Minibinder mutants against a Lolium disease resistance protein

The target was a disease resistance N-terminal domain-containing protein from Lolium.

Target sequence: MVGATASALIGAMNLLLSKLSTLLEREFGKLAGVKRDIAFLRDELSSMNTALEAVSSAEEVSPKTKNWMGQLRELSYDAEDCIEIFMQNLDNEDSYGTMWKAFHGFITLWERHSIADEIAVLKQRAEEVHSRSKR

Starting binder: SSSSSSSSRREETRRKLREAAYGGGESPKEVAEKFAEIVREAKRDDDDDDDGKEILLLAALYALIAALRRFLQ

Folding the sequences together gives this model.
């Protein structure tokens, strides 16, 4: 259901918002130079949640928008995972490599999500054409 | 300049990341490669491991912003 899809996405973004709030509230000495950027991102995500609530209450959402919401949900989980790894490793000596892997994994997953979506759309179109030609 | 040497490098890195995040017409792969290059360049210029971690987090935040903006457009 469109409402269920939107609720799942809002839930995922709320987890990410909670994680960012934790980063802002905890004293990690290594974050002093980026606290403004964390707050900025949190504000951006809050604005997006407001927009998503409007979409959720509309209930008439196209298949394209539902796919978009699913992709954004997965992106939100991937971002939360990356930030969790950062939080676990910020105070560890020699953790740069682990954090770099998390960062690189995130930007690589972002790329893969876009490619997978394009492949799914092309596959759907091919199946439609194939089904029609059989009839 | 002396009072903000590390901050000055961070501000330059932030500027590059923002330009990459808010630029248009590039594929997700091209944007991701720009982010990775910016981080590696900033790390090469600064051997302090603590500054590198801040740069990584900064890069992750702007990469997330870039990805989110693509979904909003």
């Amino acid at each position: 259901m469109v409402g269920a899809t939107a609720s799942a996405l809002i839930g995922a973004m709320n987890l990410l918002l909670s994680k960012l709030s934790t980063l802002l509230e905890r004293e990690f000495g290594k974050l002093a130079g980026v606290k403004r950027d964390i707050a900025f991102l949190r504000d951006e995500l809050s604005s997006m949640n407001t927009a998503l609530e409007a979409v959720s209450s509309a209930e008439e959402v196209s298949p394209k928008t539902k796919n978009w919401m699913g992709q954004l949900r997965e992106l939100s989980y991937d971002a939360e995972d990356c930030i969790e790894i950062f939080m676990q490793n910020l105070d560890n000596e020699d953790s740069y490599g682990t954090m770099w892997k998390a960062f690189h994994g995130f930007i690589t997953l972002w790329e893969r999500h876009s490619i997978a979506d394009e492949i799914a759309v092309l596959k759907q179109r091919a199946e439609e054409v194939h089904s029609r030609s059989k009839r | 300049s002396s009072s903000s040497s590390s901050s000055s490098r961070r501000e330059e890195t932030r500027r590059k990341l923002r330009e990459a995040a808010y630029g248009g017409g590039e594929s997700p792969k091209e944007v991701a490669e720009k982010f990775a290059e910016i981080v590696r360049e900033a790390k090469r210029d600064d051997d302090d491991d603590d500054d590198g971690k801040e740069i990584l987090l900064l890069a992750a935040l702007y990469a997330l912003i870039a990805a989110l903006r693509r979904f909003l457009q």

All structures and binding effects described here were computed, not measured.

The first mutant, L56A with Y62K, was predicted to underperform the starting binder by a wide margin. Both positions lay in the binder's third helix, where L56 had nestled among target F86, Y96, M99, W100 and F103, and Y62 had hydrogen-bonded to target D37. No reliable complex emerged, and the starting binder remained the template.

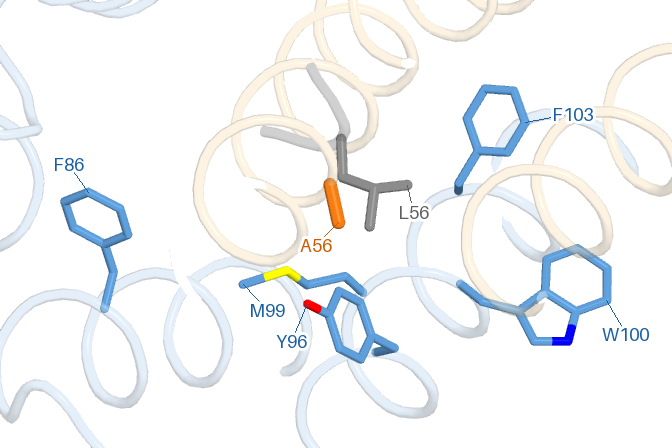
L56A beside target F86, Y96, M99, W100 and F103, with the old side chain gray, the new one orange and target residues blue. The close-ups each come from a single predicted structure, whose polar contacts are dashed; the text follows the consensus of the predictions, so the two can differ.

G52L and L57A, in the same helix, made the binder bind better in the model. Glycine had only grazed target Y96, whereas leucine lay against the ring, plausibly burying more nonpolar surface. The smaller A57 kept target F86 and exchanged L31 and V34 for L24. Neither mutation was tested alone, and both entered the template.

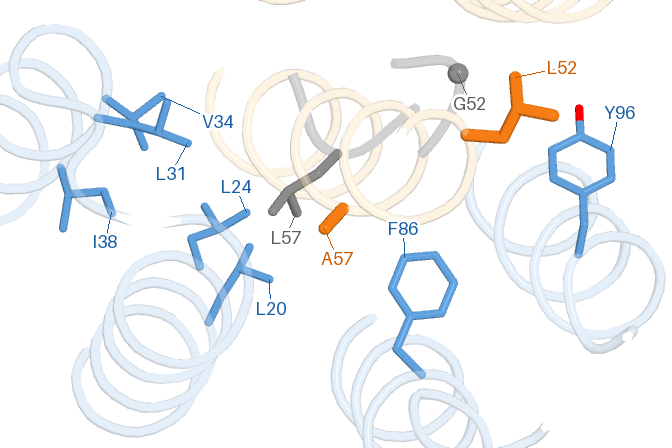
L57A and G52L with target L24, L31, V34, F86 and Y96.

Given E54I and L56A, predicted binding dropped steeply. Binder E54 had rested on target F28, and L56 on the cluster around target F86 and W100. With no trustworthy pose, new contacts could not be read, but the recurrence of L56A suggested that alanine was too small for that cluster.

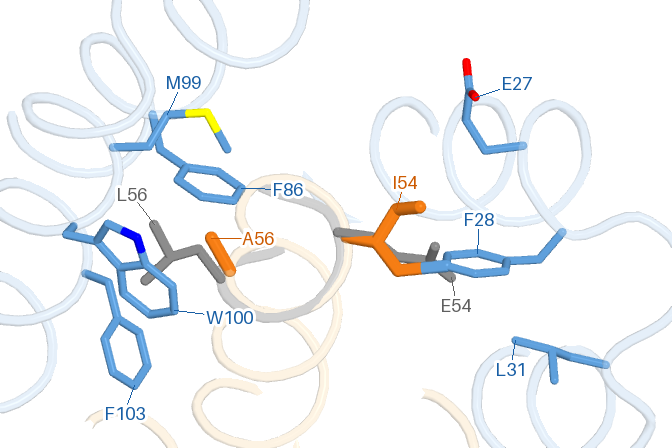
L56A and E54I near target E27, F28, F86, W100 and F103.

Under I65V and A67V, further along the third helix, computed binding was much worse. V65 still touched target L41, and V67 added target F106 to alanine's partners, L75 and W110, while binder A63 lost F106. These small changes did not explain so large a loss, though β-branched valine generally suits a helix less than alanine does.

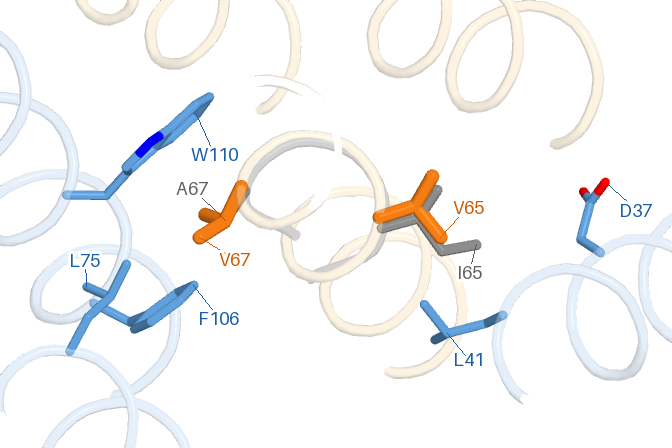
A67V and I65V with target L41, L75, F106 and W110.

Compared with the template, the binder carrying R14K and K53N showed a large predicted loss of affinity. R14, in the first helix, had formed a salt bridge with target D37, but lysine only brushed target K30. Binder K53 had hydrogen-bonded to target S95 and the loop backbone at L90 and N92, whereas the shorter asparagine merely lay against target Y96. The pose shifted, perhaps because both polar anchors were gone.

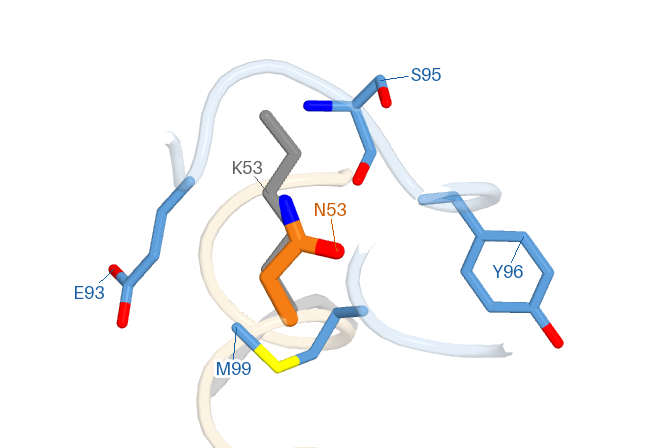
K53N near target S95, Y96 and M99, with the old binder laid onto the new pose.

The D49K and L64N mutant was predicted to fall far short of the template and gave no dependable pose. Binder D49 had only skimmed target N92, D94 and Y96, while L64 had contacted target M13. Burying a polar amide in such nonpolar surroundings seemed the likelier cost.

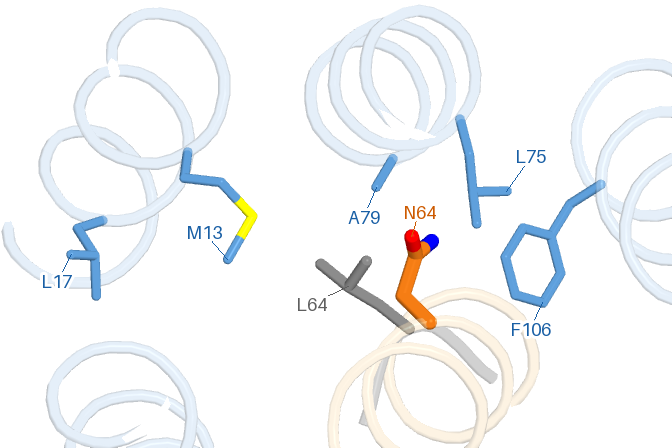
L64N among target M13, L17, L75, A79 and F106.

L52V and Y62D made the binder bind much worse in the model, which could not place it with confidence. Binder L52 had leaned on target Y96, and Y62 had both touched and hydrogen-bonded to target D37. Aspartate might repel D37, but lysine here had also accompanied a large loss, so the tyrosine itself may have mattered.

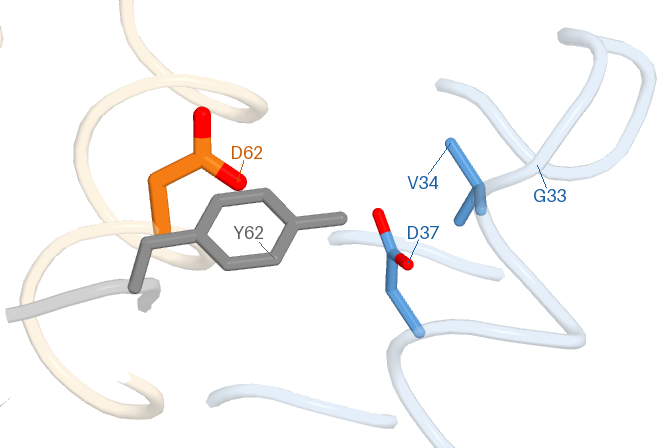
Y62D beside target G33, V34 and D37.

With K29R and L64I, predicted binding rose. In the binder's second helix, R29 barely reached target E111, which lysine had lain against. L64 had contacted target M13, whereas I64 settled among target L16, L20, A79, I83 and F106. This fuller hydrophobic fit was the more plausible source of the gain, and both mutations joined the template.

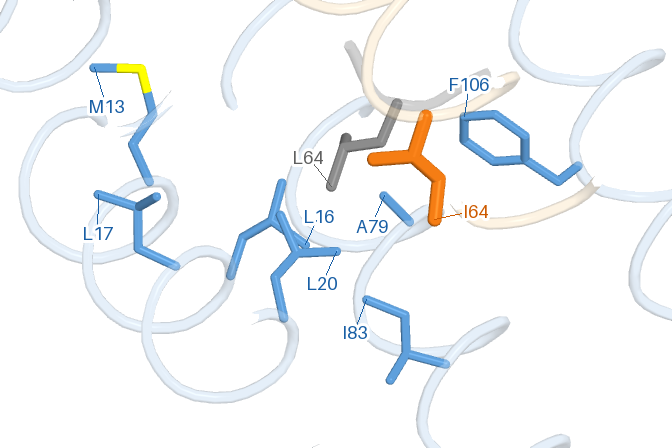
L64I with target M13, L16, L20, A79, I83 and F106.

Under P28A, K53A, L56A and I64F, computed binding was worse. A28, in the second helix, kept target W110 and traded E111 for S114. A53 lost the lysine's hydrogen bonds, and A56 held only target M99. The bulky F64 left isoleucine's pocket for a site bordered by target M13, L45, L72 and L75. The pose moved, and no single mutation could be blamed.

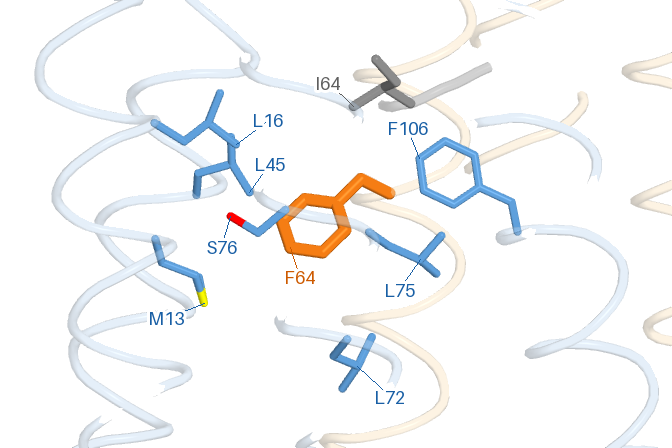
I64F among target M13, L16, L45, L72, L75 and F106.

Relative to the template, the binder with K53F, A57V, I64N and A66L showed a severe loss of predicted affinity and had no credible pose. Binder A57 had touched target F28 and F86, and A66 had grazed target W110. Phenylalanine could not supply the hydrogen bonds of binder K53, and asparagine again put a polar group at the hydrophobic position 64.

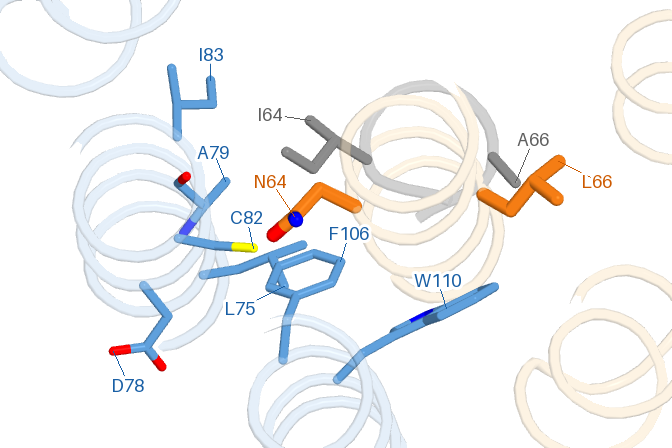
I64N and A66L near target A79, I83, F106 and W110, with the mutant laid onto the earlier design's pose.

The A36V and I64Y mutant was predicted to underperform the template. V36, in the second helix, pressed on target W100, which alanine had scarcely reached. Y64 kept target L16, A79 and F106 but lost L20 and I83. Together with the phenylalanine mutant, this suggested that the pocket preferred an aliphatic side chain to a ring.

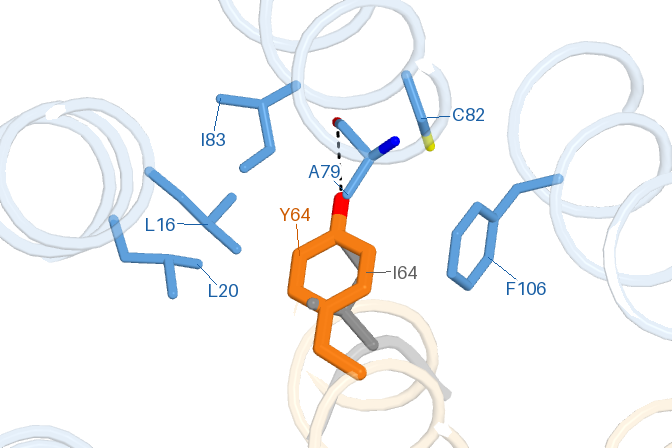
I64Y with target L16, L20, A79, I83 and F106.

R18Y and A67V made the binder bind far less well in the model. In the first helix, position 18 gave up a salt bridge to target D37 for contact with target F40. V67 touched the same target residues as alanine, L75, F106 and W110. Both mutants with A67V had fared very badly, hinting at little spare room there, although the contacts did not show it.

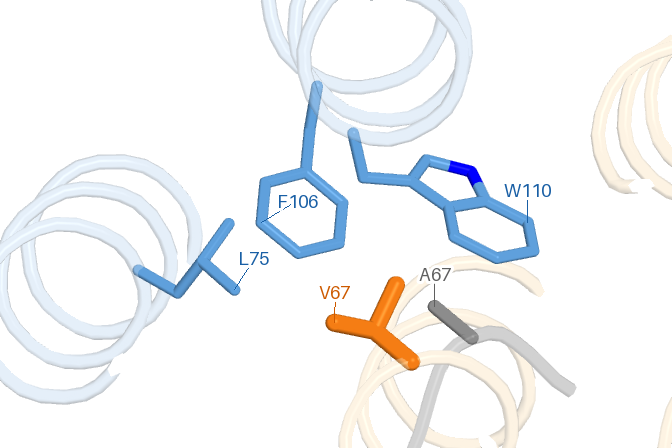
A67V against target L75, F106 and W110.

Given A36V, D50Y, E54G and A60T, predicted binding rose. Binder D50 had lacked a steady partner, whereas Y50 lay against target E27. E54G removed a negative charge near that same glutamate, probably easing repulsion. T60 kept alanine's contact with target F86, and V36 only skimmed the surface around target W100. The pose shifted, bringing binder R18 and Y22 onto target F40 and breaking the salt bridge from R18 to target D37. Credit could not be divided, and all four entered the template.

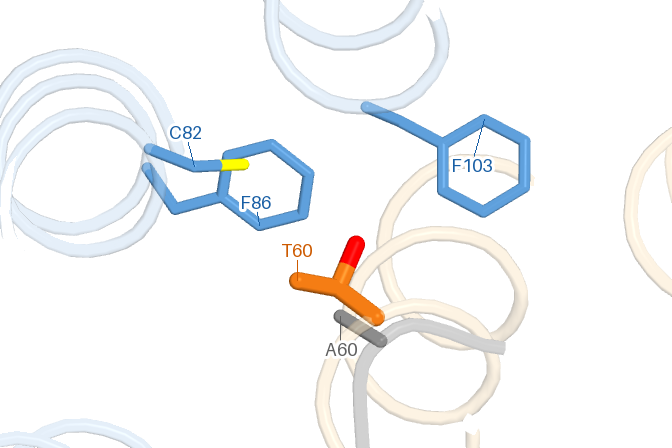
A60T near target C82, F86 and F103, with the old binder laid onto the new pose.

Under R14K, K53F, L56E and I65V, computed binding was worse. This time K14 preserved the salt bridge to target D37, and V65 kept target L45 and M48. F53 lay on target F86, Y96 and M99 but made none of the lysine's hydrogen bonds. E56 brought a charge into the hydrophobic cluster and held only target M99 and W100. These last two changes seemed the likeliest costs.

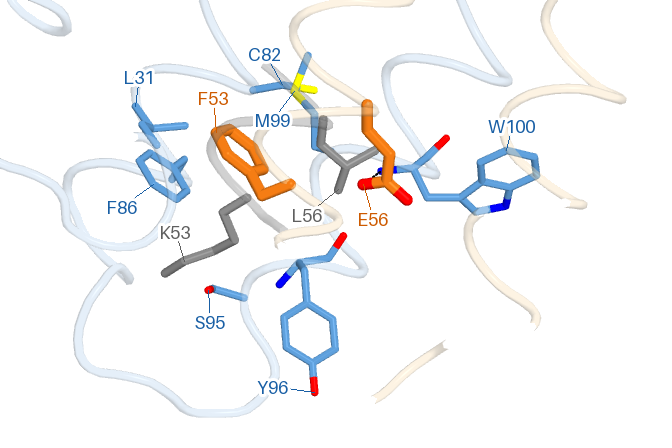
K53F and L56E with target F86, S95, Y96, M99 and W100.

Against the template, the binder carrying A32L, Y50D, L56P and A57L showed a predicted loss of affinity. L32 kept alanine's partners, target I107, W110 and E111. D50 exchanged contact with target E27 for a salt bridge to K30, and L57 swapped target L20 for V34. P56 lost target F103, and proline, lacking a backbone NH, may also have strained the third helix.

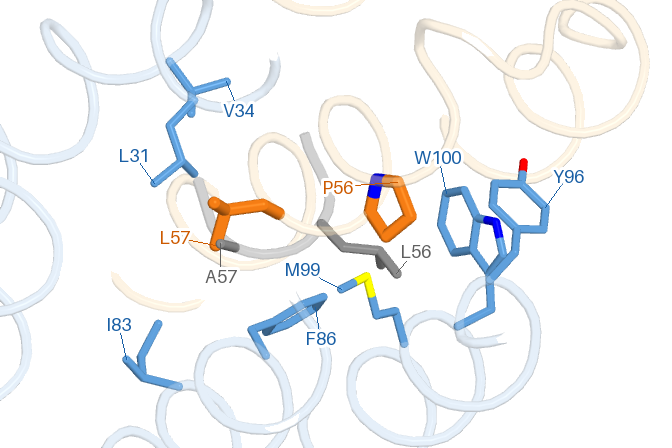
L56P and A57L among target V34, F86, Y96, M99 and W100.

The L56A and L68V mutant was predicted to trail the template. A56 retained only target Y96 from the leucine's cluster. Binder L68 had reached target L9, M48 and L75, whereas V68 touched L45 instead. Shortening the two leucines probably left hydrophobic space unfilled.

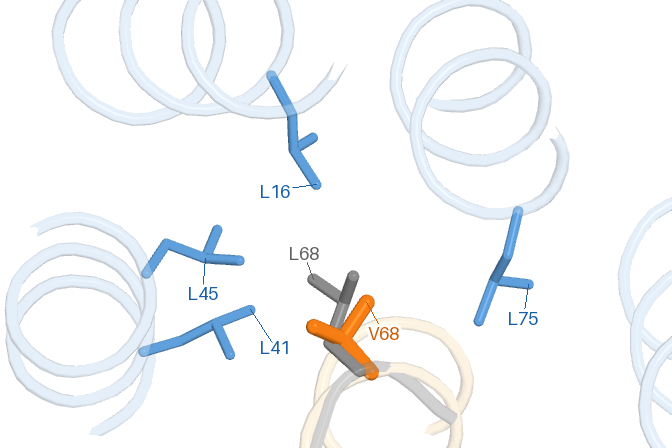
L68V near target L41, L45 and L75, with the old binder laid onto the new pose.

D51S, K53R, L61F and L68M made the binder bind less well in the model. S51 lost the aspartate's faint contact with target K30 and L31. R53 kept the backbone hydrogen bonds to target L90 and N92 but not the bond to S95. F61 still met target L41 but left M13, L16 and L17 for L20, L24, D37 and I38. M68 kept target M48 and gained L45, losing L9 and L75. Even these fairly conservative swaps appeared to disturb the fit.

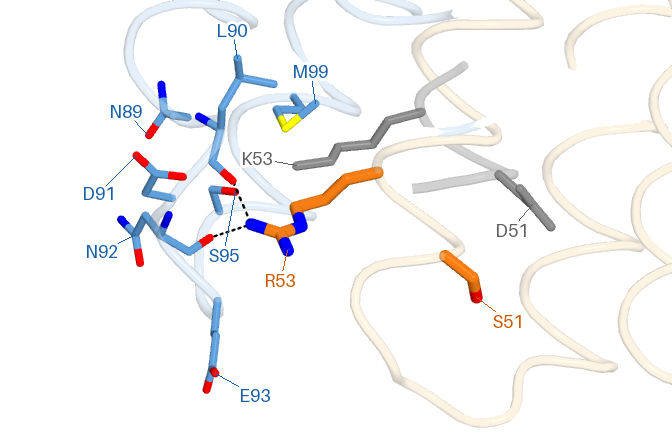
K53R and D51S beside target L90, N92, S95 and M99.

The best design was therefore the template carrying K29R, A36V, D50Y, G52L, E54G, L57A, A60T and L64I. It was predicted to bind far better than the starting binder, with a confidently modelled interface.

Final binder: SSSSSSSSRREETRRKLREAAYGGGESPREVAEKFVEIVREAKRDDDDDYDLKGILALATLYAIIAALRRFLQ

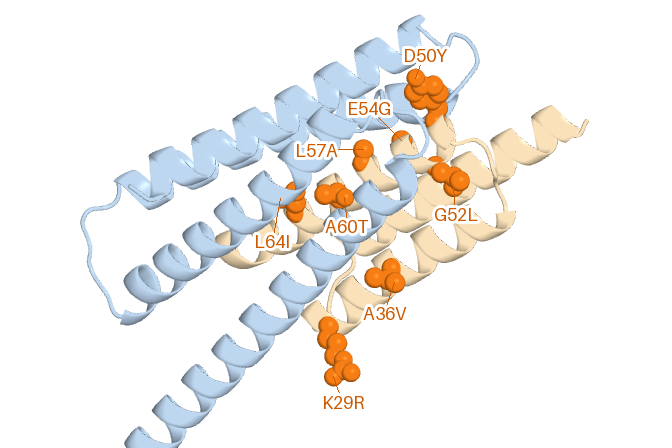
The final complex, with the target pale blue, the binder pale orange and side chains that differ from the start as orange spheres.

Overall, the predictions favored a binder whose third helix laid well-fitted, mostly aliphatic side chains along the target's hydrophobic face, though mutations were always tested in combination. They favored leucine at binder position 56 for the cluster of target F86, Y96, M99, W100 and F103, and isoleucine at 64 for the pocket by target A79, I83 and F106. Binder L52, L61, I65 and L68 extended this surface, with small alanines at 57 and 67. The preferred polar anchors were binder K53, bonded to target S95 and the neighboring loop backbone, and binder R14 and Y62, both engaging target D37.

The predictions argued against small, charged or proline residues at binder position 56, polar or aromatic residues at 64, valine at 67, and replacing K53, Y62 or L68. More tentatively, they favored keeping the binder's acidic side chains away from target E27.